The binder covers a patch of strands, loops and helices on 3-deoxy-D-manno-octulosonate 8-phosphate phosphatase from Schleiferiaceae, a surface where hydrophobic side chains lie among charged and polar ones. It is an 83-residue minibinder that meets this patch with its first two helices. All structures and outcomes here are computed, and none has been tested at the bench.

Target sequence: MFDIDGVLTDGRIHVLPDGRAVRNMTTHDSFAIQLAIKKGLRVAIISGGSGLGISEILRHLGVVDLYLNAAYKIEAYEDLKACYGLSDSEICYMGDDLPDYEVMSRVRLAVCPHDAAPEIRAISHYVSPKTGGNGCVRDILEQTLRVRGWWNDVHSRSW

Starting binder: GLTPEQREALRRQFGVLQLVLFAASQYAEQGGDSFAGSVARLEALIAESEAELEALVAETGDPEVAEYLRRFREFLAEYEARR

Co-folded model of the target and the binder:
């Protein structure tokens, strides 16, 4: 489970002259997300923001569980667990800032990008060497796929 | 015996535990310096996870759970050797 801003992105927003906002993501994260889903992993996204544009890309990659405008991420997290009958012990969550704190205090494995807030790094079990928007999502998903034996096989060599 | 639903939940739990151990091995390889709190939290999680698997083996006697515990300990031995 991943946040958008500060995890999938570097947290920067480019505002166009007409007021629209533009975000960037790395294709390394996009590839890892799609591959994880193709292999049967459940990838869910919880964001306090609208995620416009990125949400469309994520749905195209196969993400079904997309919680946008989540003022309280713990509520979205509990809904996801109830929907699929999951427990905290079955979940890895990556977050980067104080809105992620409560969820990260509950999951079996709390992880964060290298540039996460100090309070988030302090409660993380694993701090990725990659920063937000620069491959931290790929780092976790690649590790997951490698331990499953699903990395660099015939099916992992295409989009 | 375990139901199909319980087996699937167990497989998901073990998937997370494998990731815990793989994350630990990454810390060992990196020689990691800025991470003492995270390493301590990860090591506590590893110990808790082993105890949970041991209890589940004793409670169920299930060969799939026993195999997960064996694999968990194998990875743990690799981590301990790299520390």
């Amino acid at each position: 489970m991943f946040d958008i801003d500060g995890v999938l992105t570097d947290g920067r927003i480019h505002v166009l002259p007409d007021g629209r906002a533009v975000r960037n993501m790395t294709t390394h994260d996009s590839f890892a997300i799609q591959l994880a889903i193709k292999k049967g992993l459940r990838v869910a996204i919880i964001s306090g923001g609208s995620g416009l544009g990125i949400s469309e890309i994520l749905r195209h990659l196969g993400v079904v569980d997309l919680y946008l405008n989540a003022a309280y991420k713990i509520e979205a997290y509990e809904d996801l667990k109830a929907c699929y009958g999951l427990s905290d012990s079955e979940i890895c969550y990556m977050g980067d800032d104080l809105p992620d704190y409560e969820v990260m205090s509950r999951v079996r494995l709390a992880v964060c990008p290298h540039d996460a807030a100090p309070e988030i790094r302090a409660i993380s079990h694993y701090v990725s060497p990659k920063t937000g928007g620069n491959g931290c999502v790929r780092d976790i998903l690649e590790q997951t796929l490698r331990v499953r034996g699903w990395w660099n096989d015939v099916h992992s060599r295409s989009w | 015996g375990l139901t199909p639903e319980q087996r699937e939940a167990l497989r998901r739990q073990f998937g997370v535990l494998q990731l815990v151990l793989f994350a630990a091995s990454q810390y060992a390889e990196q020689g990691g310096d800025s991470f003492a709190g995270s390493v301590a939290r990860l090591e506590a999680l590893i110990a808790e996870s082993e105890a949970e698997l041991e209890a589940l083996v004793a409670e169920t006697g299930d060969p799939e759970v026993a195999e997960y515990l064996r694999r968990f300990r194998e990875f743990l031995a690799e981590y301990e050797a790299r520390r």

Binder helix 1 runs past target E90, L109, Q143 and Y126, while helix 2 lies along target R108 and A122 to H125. Each mutant carries substitutions in the binder and is compared with the parent sequence, the best design up to that point.

## Binder positions 19 and 42

What happens with L19M/L42G? The pair is predicted to be deleterious, and the mutant cannot be placed reliably on the target. In the parent sequence, L19 rests against target C92, L109 and Q143, while L42 grazes target L109 and H125. Methionine is more flexible than leucine and glycine can loosen a helix, so either could be responsible.

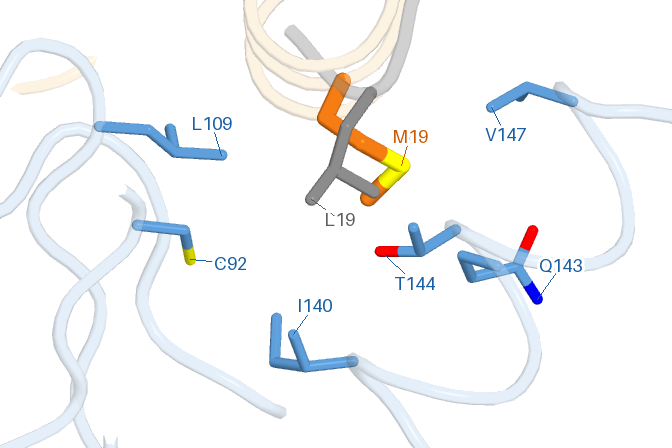
L19M near target C92, L109 and Q143, with the old side chain gray, the new one orange and target residues blue. These views use one predicted model apiece and draw its polar contacts as dashes; the text counts only contacts that most of the models share.

## Binder position 49

How does S49W fare? It underperforms in silico. The serine on helix 2 only brushes target R108, and with tryptophan no dependable complex emerges. A large ring may crowd that arginine, which forms a salt bridge with binder E52.

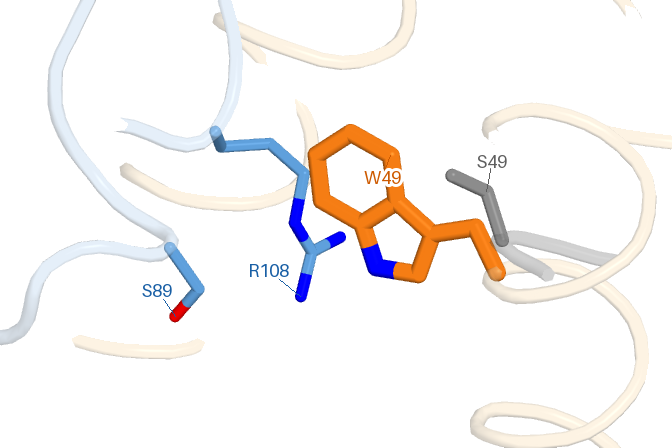
S49W beside target S89 and R108.

## Binder position 42

What does L42Q do by itself? It is computed to be unfavorable, leaving the binding geometry uncertain. The leucine's light touch on target L109 and H125 hardly accounts for this. Perhaps its hydrophobic bulk helps hold the binder's helices together.

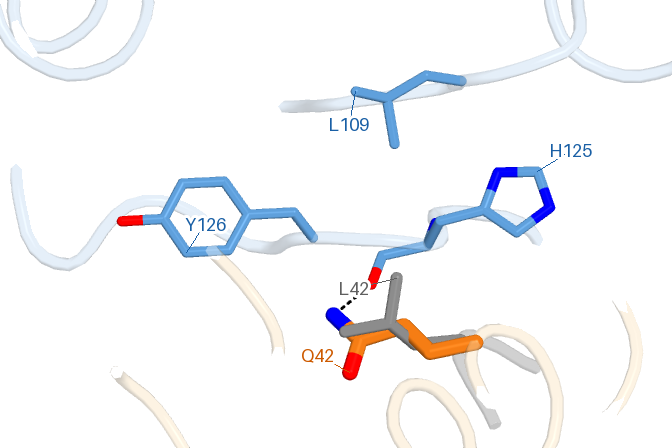
L42Q near target L109, H125 and Y126.

## Binder positions 15 and 20

What follows from G15D/V20F on helix 1? This mutant is far less likely to bind, by the model, and has no trustworthy placement. G15 sits at the fringe of target R148, and V20 leans on target L109. Aspartate could in principle pair with the arginine, while phenylalanine may be too large for the valine's space, but their effects cannot be separated.

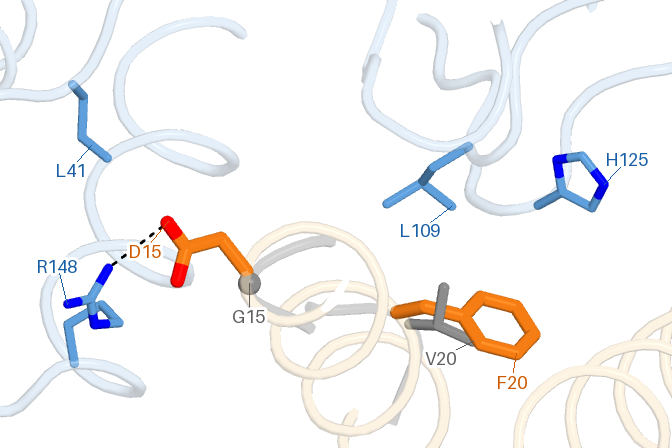
G15D/V20F with target L41, L109, H125 and R148.

## Binder positions 9 and 41

Where does A9K/R41M leave the design? The pair is predicted to be neutral, and the parent sequence stays. A9 scarcely reaches target E90, whereas K9 forms a salt bridge with it and a hydrogen bond to the backbone of target G85. M41 still lies against target I123 and H125 but cannot make the arginine's hydrogen bond to the target A122 backbone.

Elsewhere, binder Q13 gains a hydrogen bond to target S89, binder L42 settles against target H125, and binder L19 loses target C92. Gains and losses may simply cancel.

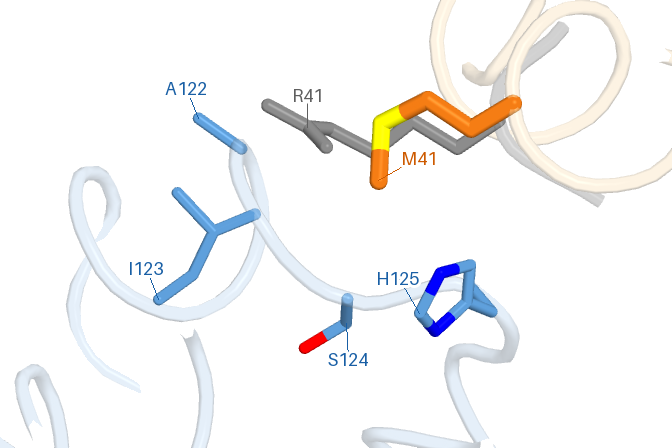
R41M beside target A122, I123, S124 and H125.

## Binder position 42 again

And what of L42T? Threonine is predicted to destabilize the complex, and no convincing arrangement is found. It is shorter and more polar than the leucine that skims target L109 and H125. Taken with the glycine and glutamine mutants, this suggests that the position needs a sizeable nonpolar side chain.

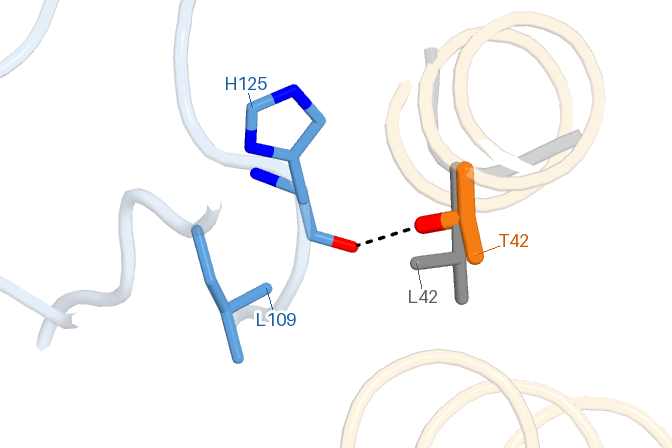
L42T next to target L109 and H125.

## Binder positions 22 and 41

How do the conservative substitutions F22I/R41K compare? Together they underperform in silico, with no reliable model of the complex. F22 lies against target Q143 and V147, and R41 hydrogen-bonds to the target A122 backbone. Isoleucine stays hydrophobic but branches near the backbone, and lysine stays positive but lacks arginine's broad hydrogen-bonding group. Either difference might matter.

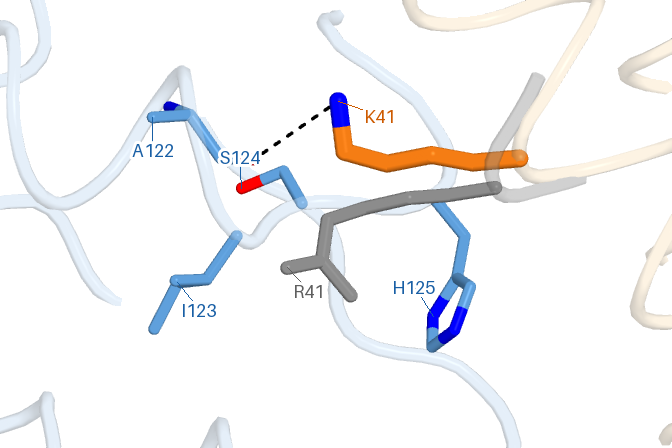
R41K alongside target A122 to H125.

## Binder positions 19 and 41

What is the effect of L19M/R41D? It is computed to be strongly unfavorable, and the binder's placement becomes unclear. L19M again alters the contact with target C92, L109 and Q143. Aspartate is probably too short to lie along target I123 and H125 as arginine and methionine do, and it cannot donate a hydrogen bond to a backbone carbonyl. Neither substitution is tried alone, so the blame cannot be assigned.

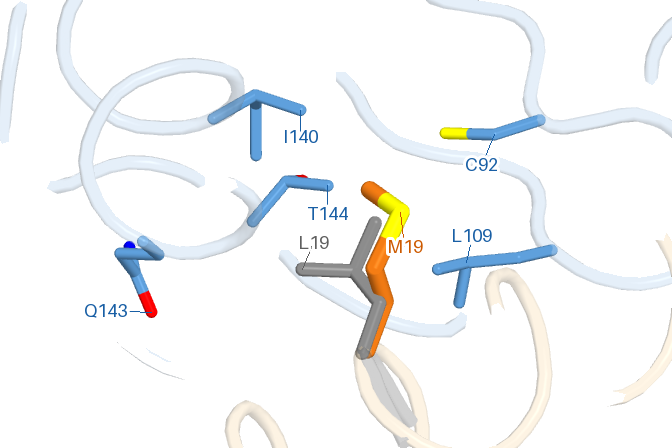
L19M among target C92, L109, I140, Q143 and T144.

## Binder positions 13 and 34

What comes of Q13S/S34E? The predicted binding is essentially unchanged, and the parent sequence is retained. Q13 rests on target S89 and E90, which the shorter serine only just reaches. Loop position 34 makes no lasting target contact as either residue, and target H125 trades binder L45 for L42. The Q13 contact therefore seems to contribute little.

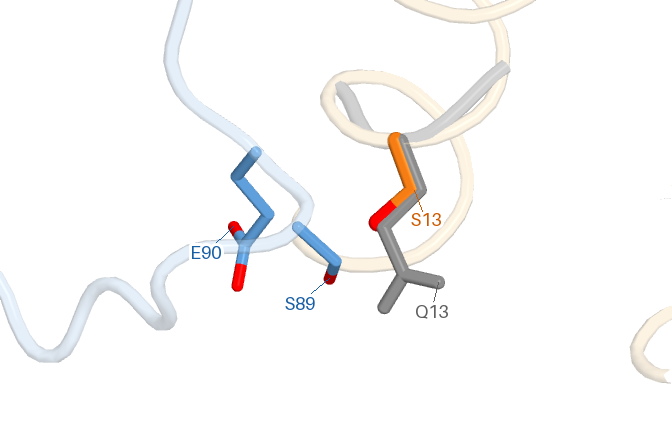
Q13S beside target S89 and E90.

## Binder position 22

What does F22Q bring? It is predicted to be strongly beneficial and becomes the parent sequence. Glutamine touches the same target residues as phenylalanine, Q143 and V147. Elsewhere, binder F35 meets target R121, binder R41 adds a hydrogen bond to the target S124 backbone, and binder L42 closes on target H125.

A slim, polar side chain may suit the neighboring target glutamine and let the whole binder seat better. That is an inference, since the contacts at position 22 do not themselves explain the gain.

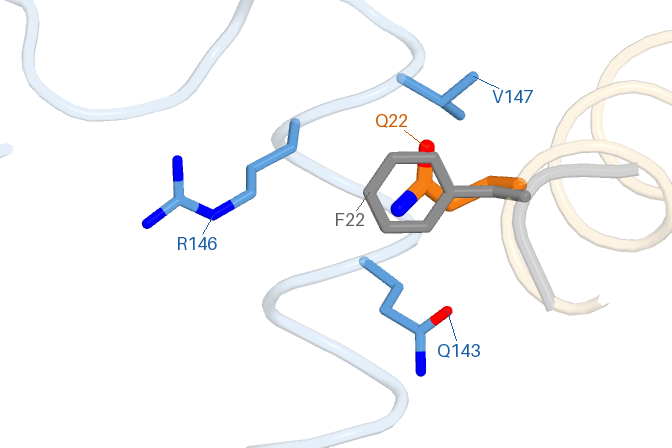
F22Q near target Q143, R146 and V147.

## Binder positions 12 and 27

How does the complex respond to R12Y/Y27F? It is predicted to be greatly destabilized, and no credible bound structure results. R12 lies against target L86 and forms a salt bridge with target E90. Y27 rests on target Y126 and hydrogen-bonds to the target V127 backbone. Removing the charge from one and the hydroxyl from the other plausibly loosens both ends of the helix's footprint.

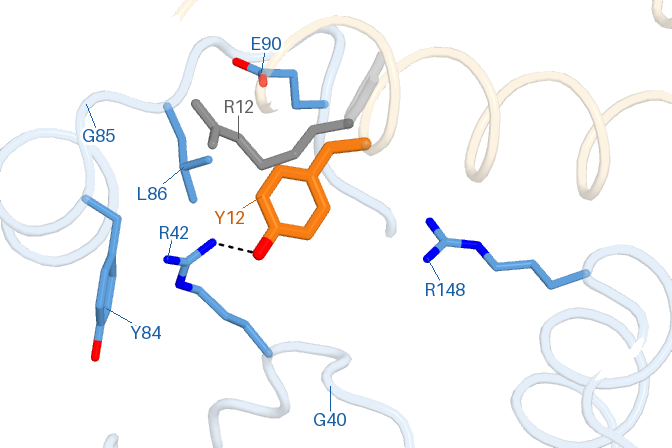
R12Y with nearby target residues, including Y84, L86 and E90.

## Binder positions 19 and 38

What about L19W/S38E? The mutant underperforms badly in silico and finds no well-defined position. L19 is now enclosed by target C92, L109, I140, Q143 and T144, a space that tryptophan may overfill. S38 hydrogen-bonds to the target S124 backbone, where a longer, charged glutamate may fit poorly. Either could account for the loss.

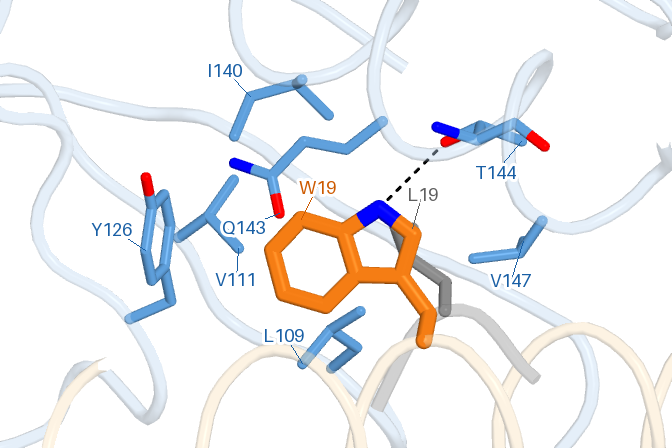
L19W among target residues including L109, V111, I140 and T144.

## Binder positions 12 and 17

What do R12V/L17I do to the interface? By the model, binding becomes much less likely, and the complex is too uncertain to read. Valine cannot form the salt bridge to target E90, and isoleucine reshapes the side chain that meets target R108. Both mutants lacking R12 fare very poorly, which points to that salt bridge, although each carries a second substitution.

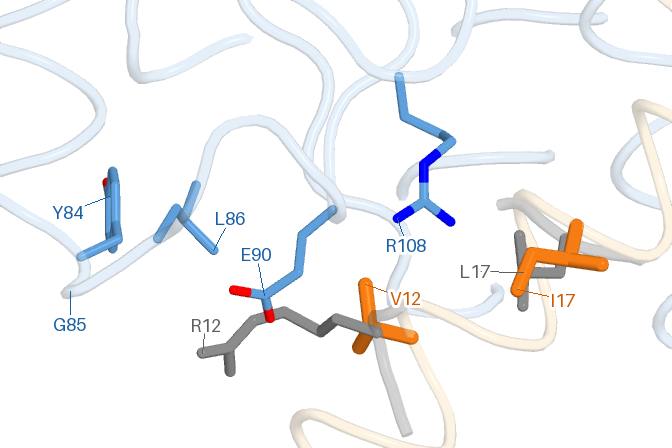
R12V/L17I with target L86, E90 and R108.

## Binder positions 23 and 30

How does A23L/Q30M turn out? It outperforms the parent sequence in silico, and both substitutions are carried forward. Alanine reaches only target Y126, while leucine also reaches target L109 and Q143. Position 30 has no steady hold on the target before or after.

Binder V16 also gains target L109 and binder Q22 now hydrogen-bonds to target Q143, though binder F35 loses target R121. Better filling of a largely hydrophobic space by L23 is a plausible explanation, but it is not tested apart from M30.

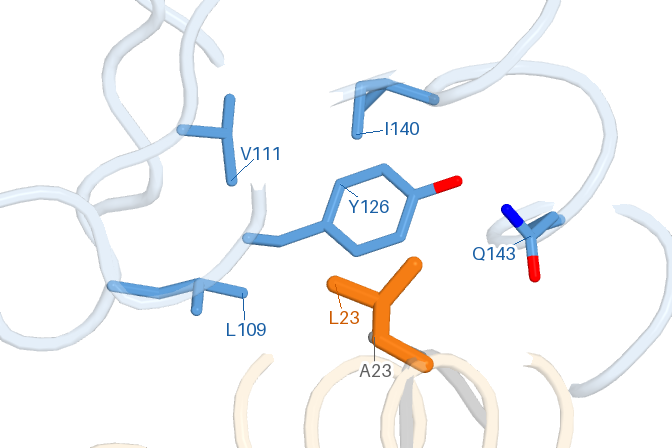
A23L among target L109, V111, Y126, I140 and Q143.

## Binder positions 33 and 35

What happens in the loop with D33A/F35D? The pair is computed to be favorable and joins the parent sequence. F35 only grazes target V127, whereas D35 sits against it and forms a salt bridge with target R121. Position 33 stays clear of steady contact.

Binder M30 now meets target P129, binder S38 touches target H125, and binder R41 hydrogen-bonds to the target R121 backbone. Moving the loop's negative charge toward an arginine makes chemical sense, though the credit belongs to the pair.

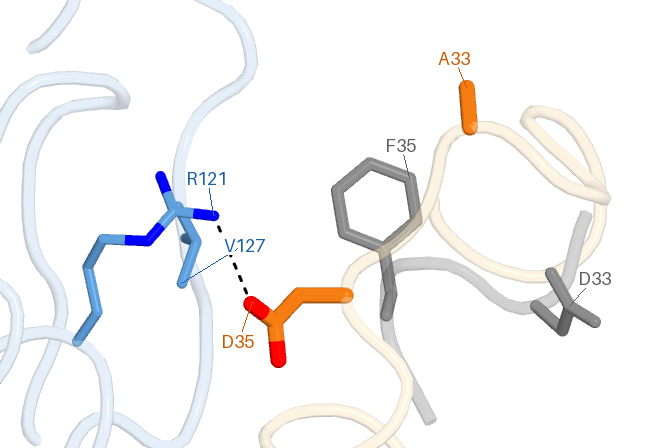
D33A/F35D with target R121 and V127.

## Binder position 9

What does A9Y do? It is predicted to be deleterious and is not kept. Where alanine hardly meets target E90, tyrosine contacts both E90 and S87 and hydrogen-bonds to the latter. Binder Q13, however, loses its contact with target E90. These changes do not clearly explain the decline, and as with K9, added contacts here bring no predicted gain.

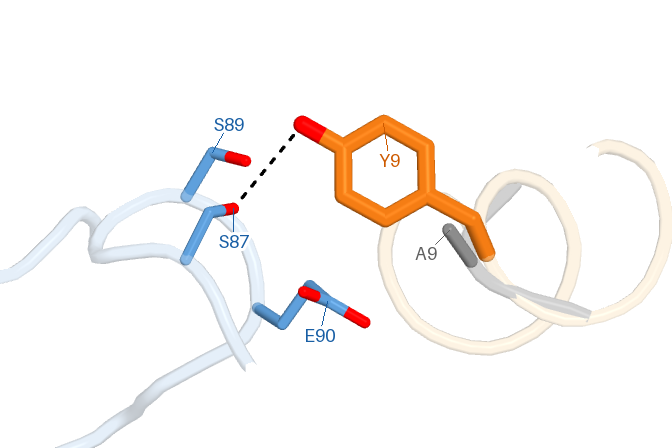
A9Y beside target S87, S89 and E90.

## What the target asks of a binder

The best design carries F22Q/A23L/Q30M/D33A/F35D. It is computed to be far more favorable than the start, with a confidently modelled interface.

Final binder: GLTPEQREALRRQFGVLQLVLQLASQYAEMGGASDAGSVARLEALIAESEAELEALVAETGDPEVAEYLRRFREFLAEYEARR

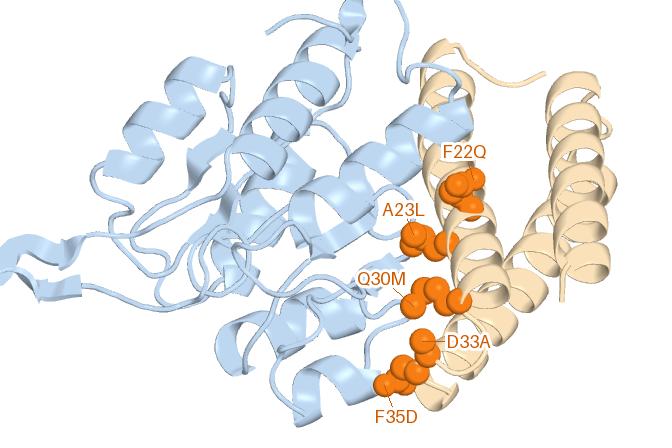
The final complex, with the target pale blue, the binder pale orange and side chains that differ from the start as orange spheres.

The predictions favor an aliphatic center, with binder V16, L19, V20 and L23 gathered around target L109. At its edge they favor glutamine over phenylalanine at binder position 22, the clearest single gain. In the final model, both Q22 and binder Q26 hydrogen-bond to target Q143.

Around that center, they favor complementary charges: binder R12 with target E90, binder D35 with target R121, and binder E52 with target R108, though the last is never varied. Binder Y27 and R41 add hydrogen bonds to the target backbone, with methionine at 41 tolerated alongside K9. Binder position 42, beside target H125, does best as leucine.

The predictions disfavor tyrosine at binder position 9, tryptophan at 49, and glutamine or threonine at 42. On the weaker evidence of paired substitutions, they also argue against large rings at 19 or 20, replacing R12, and acidic residues at 38 or 41.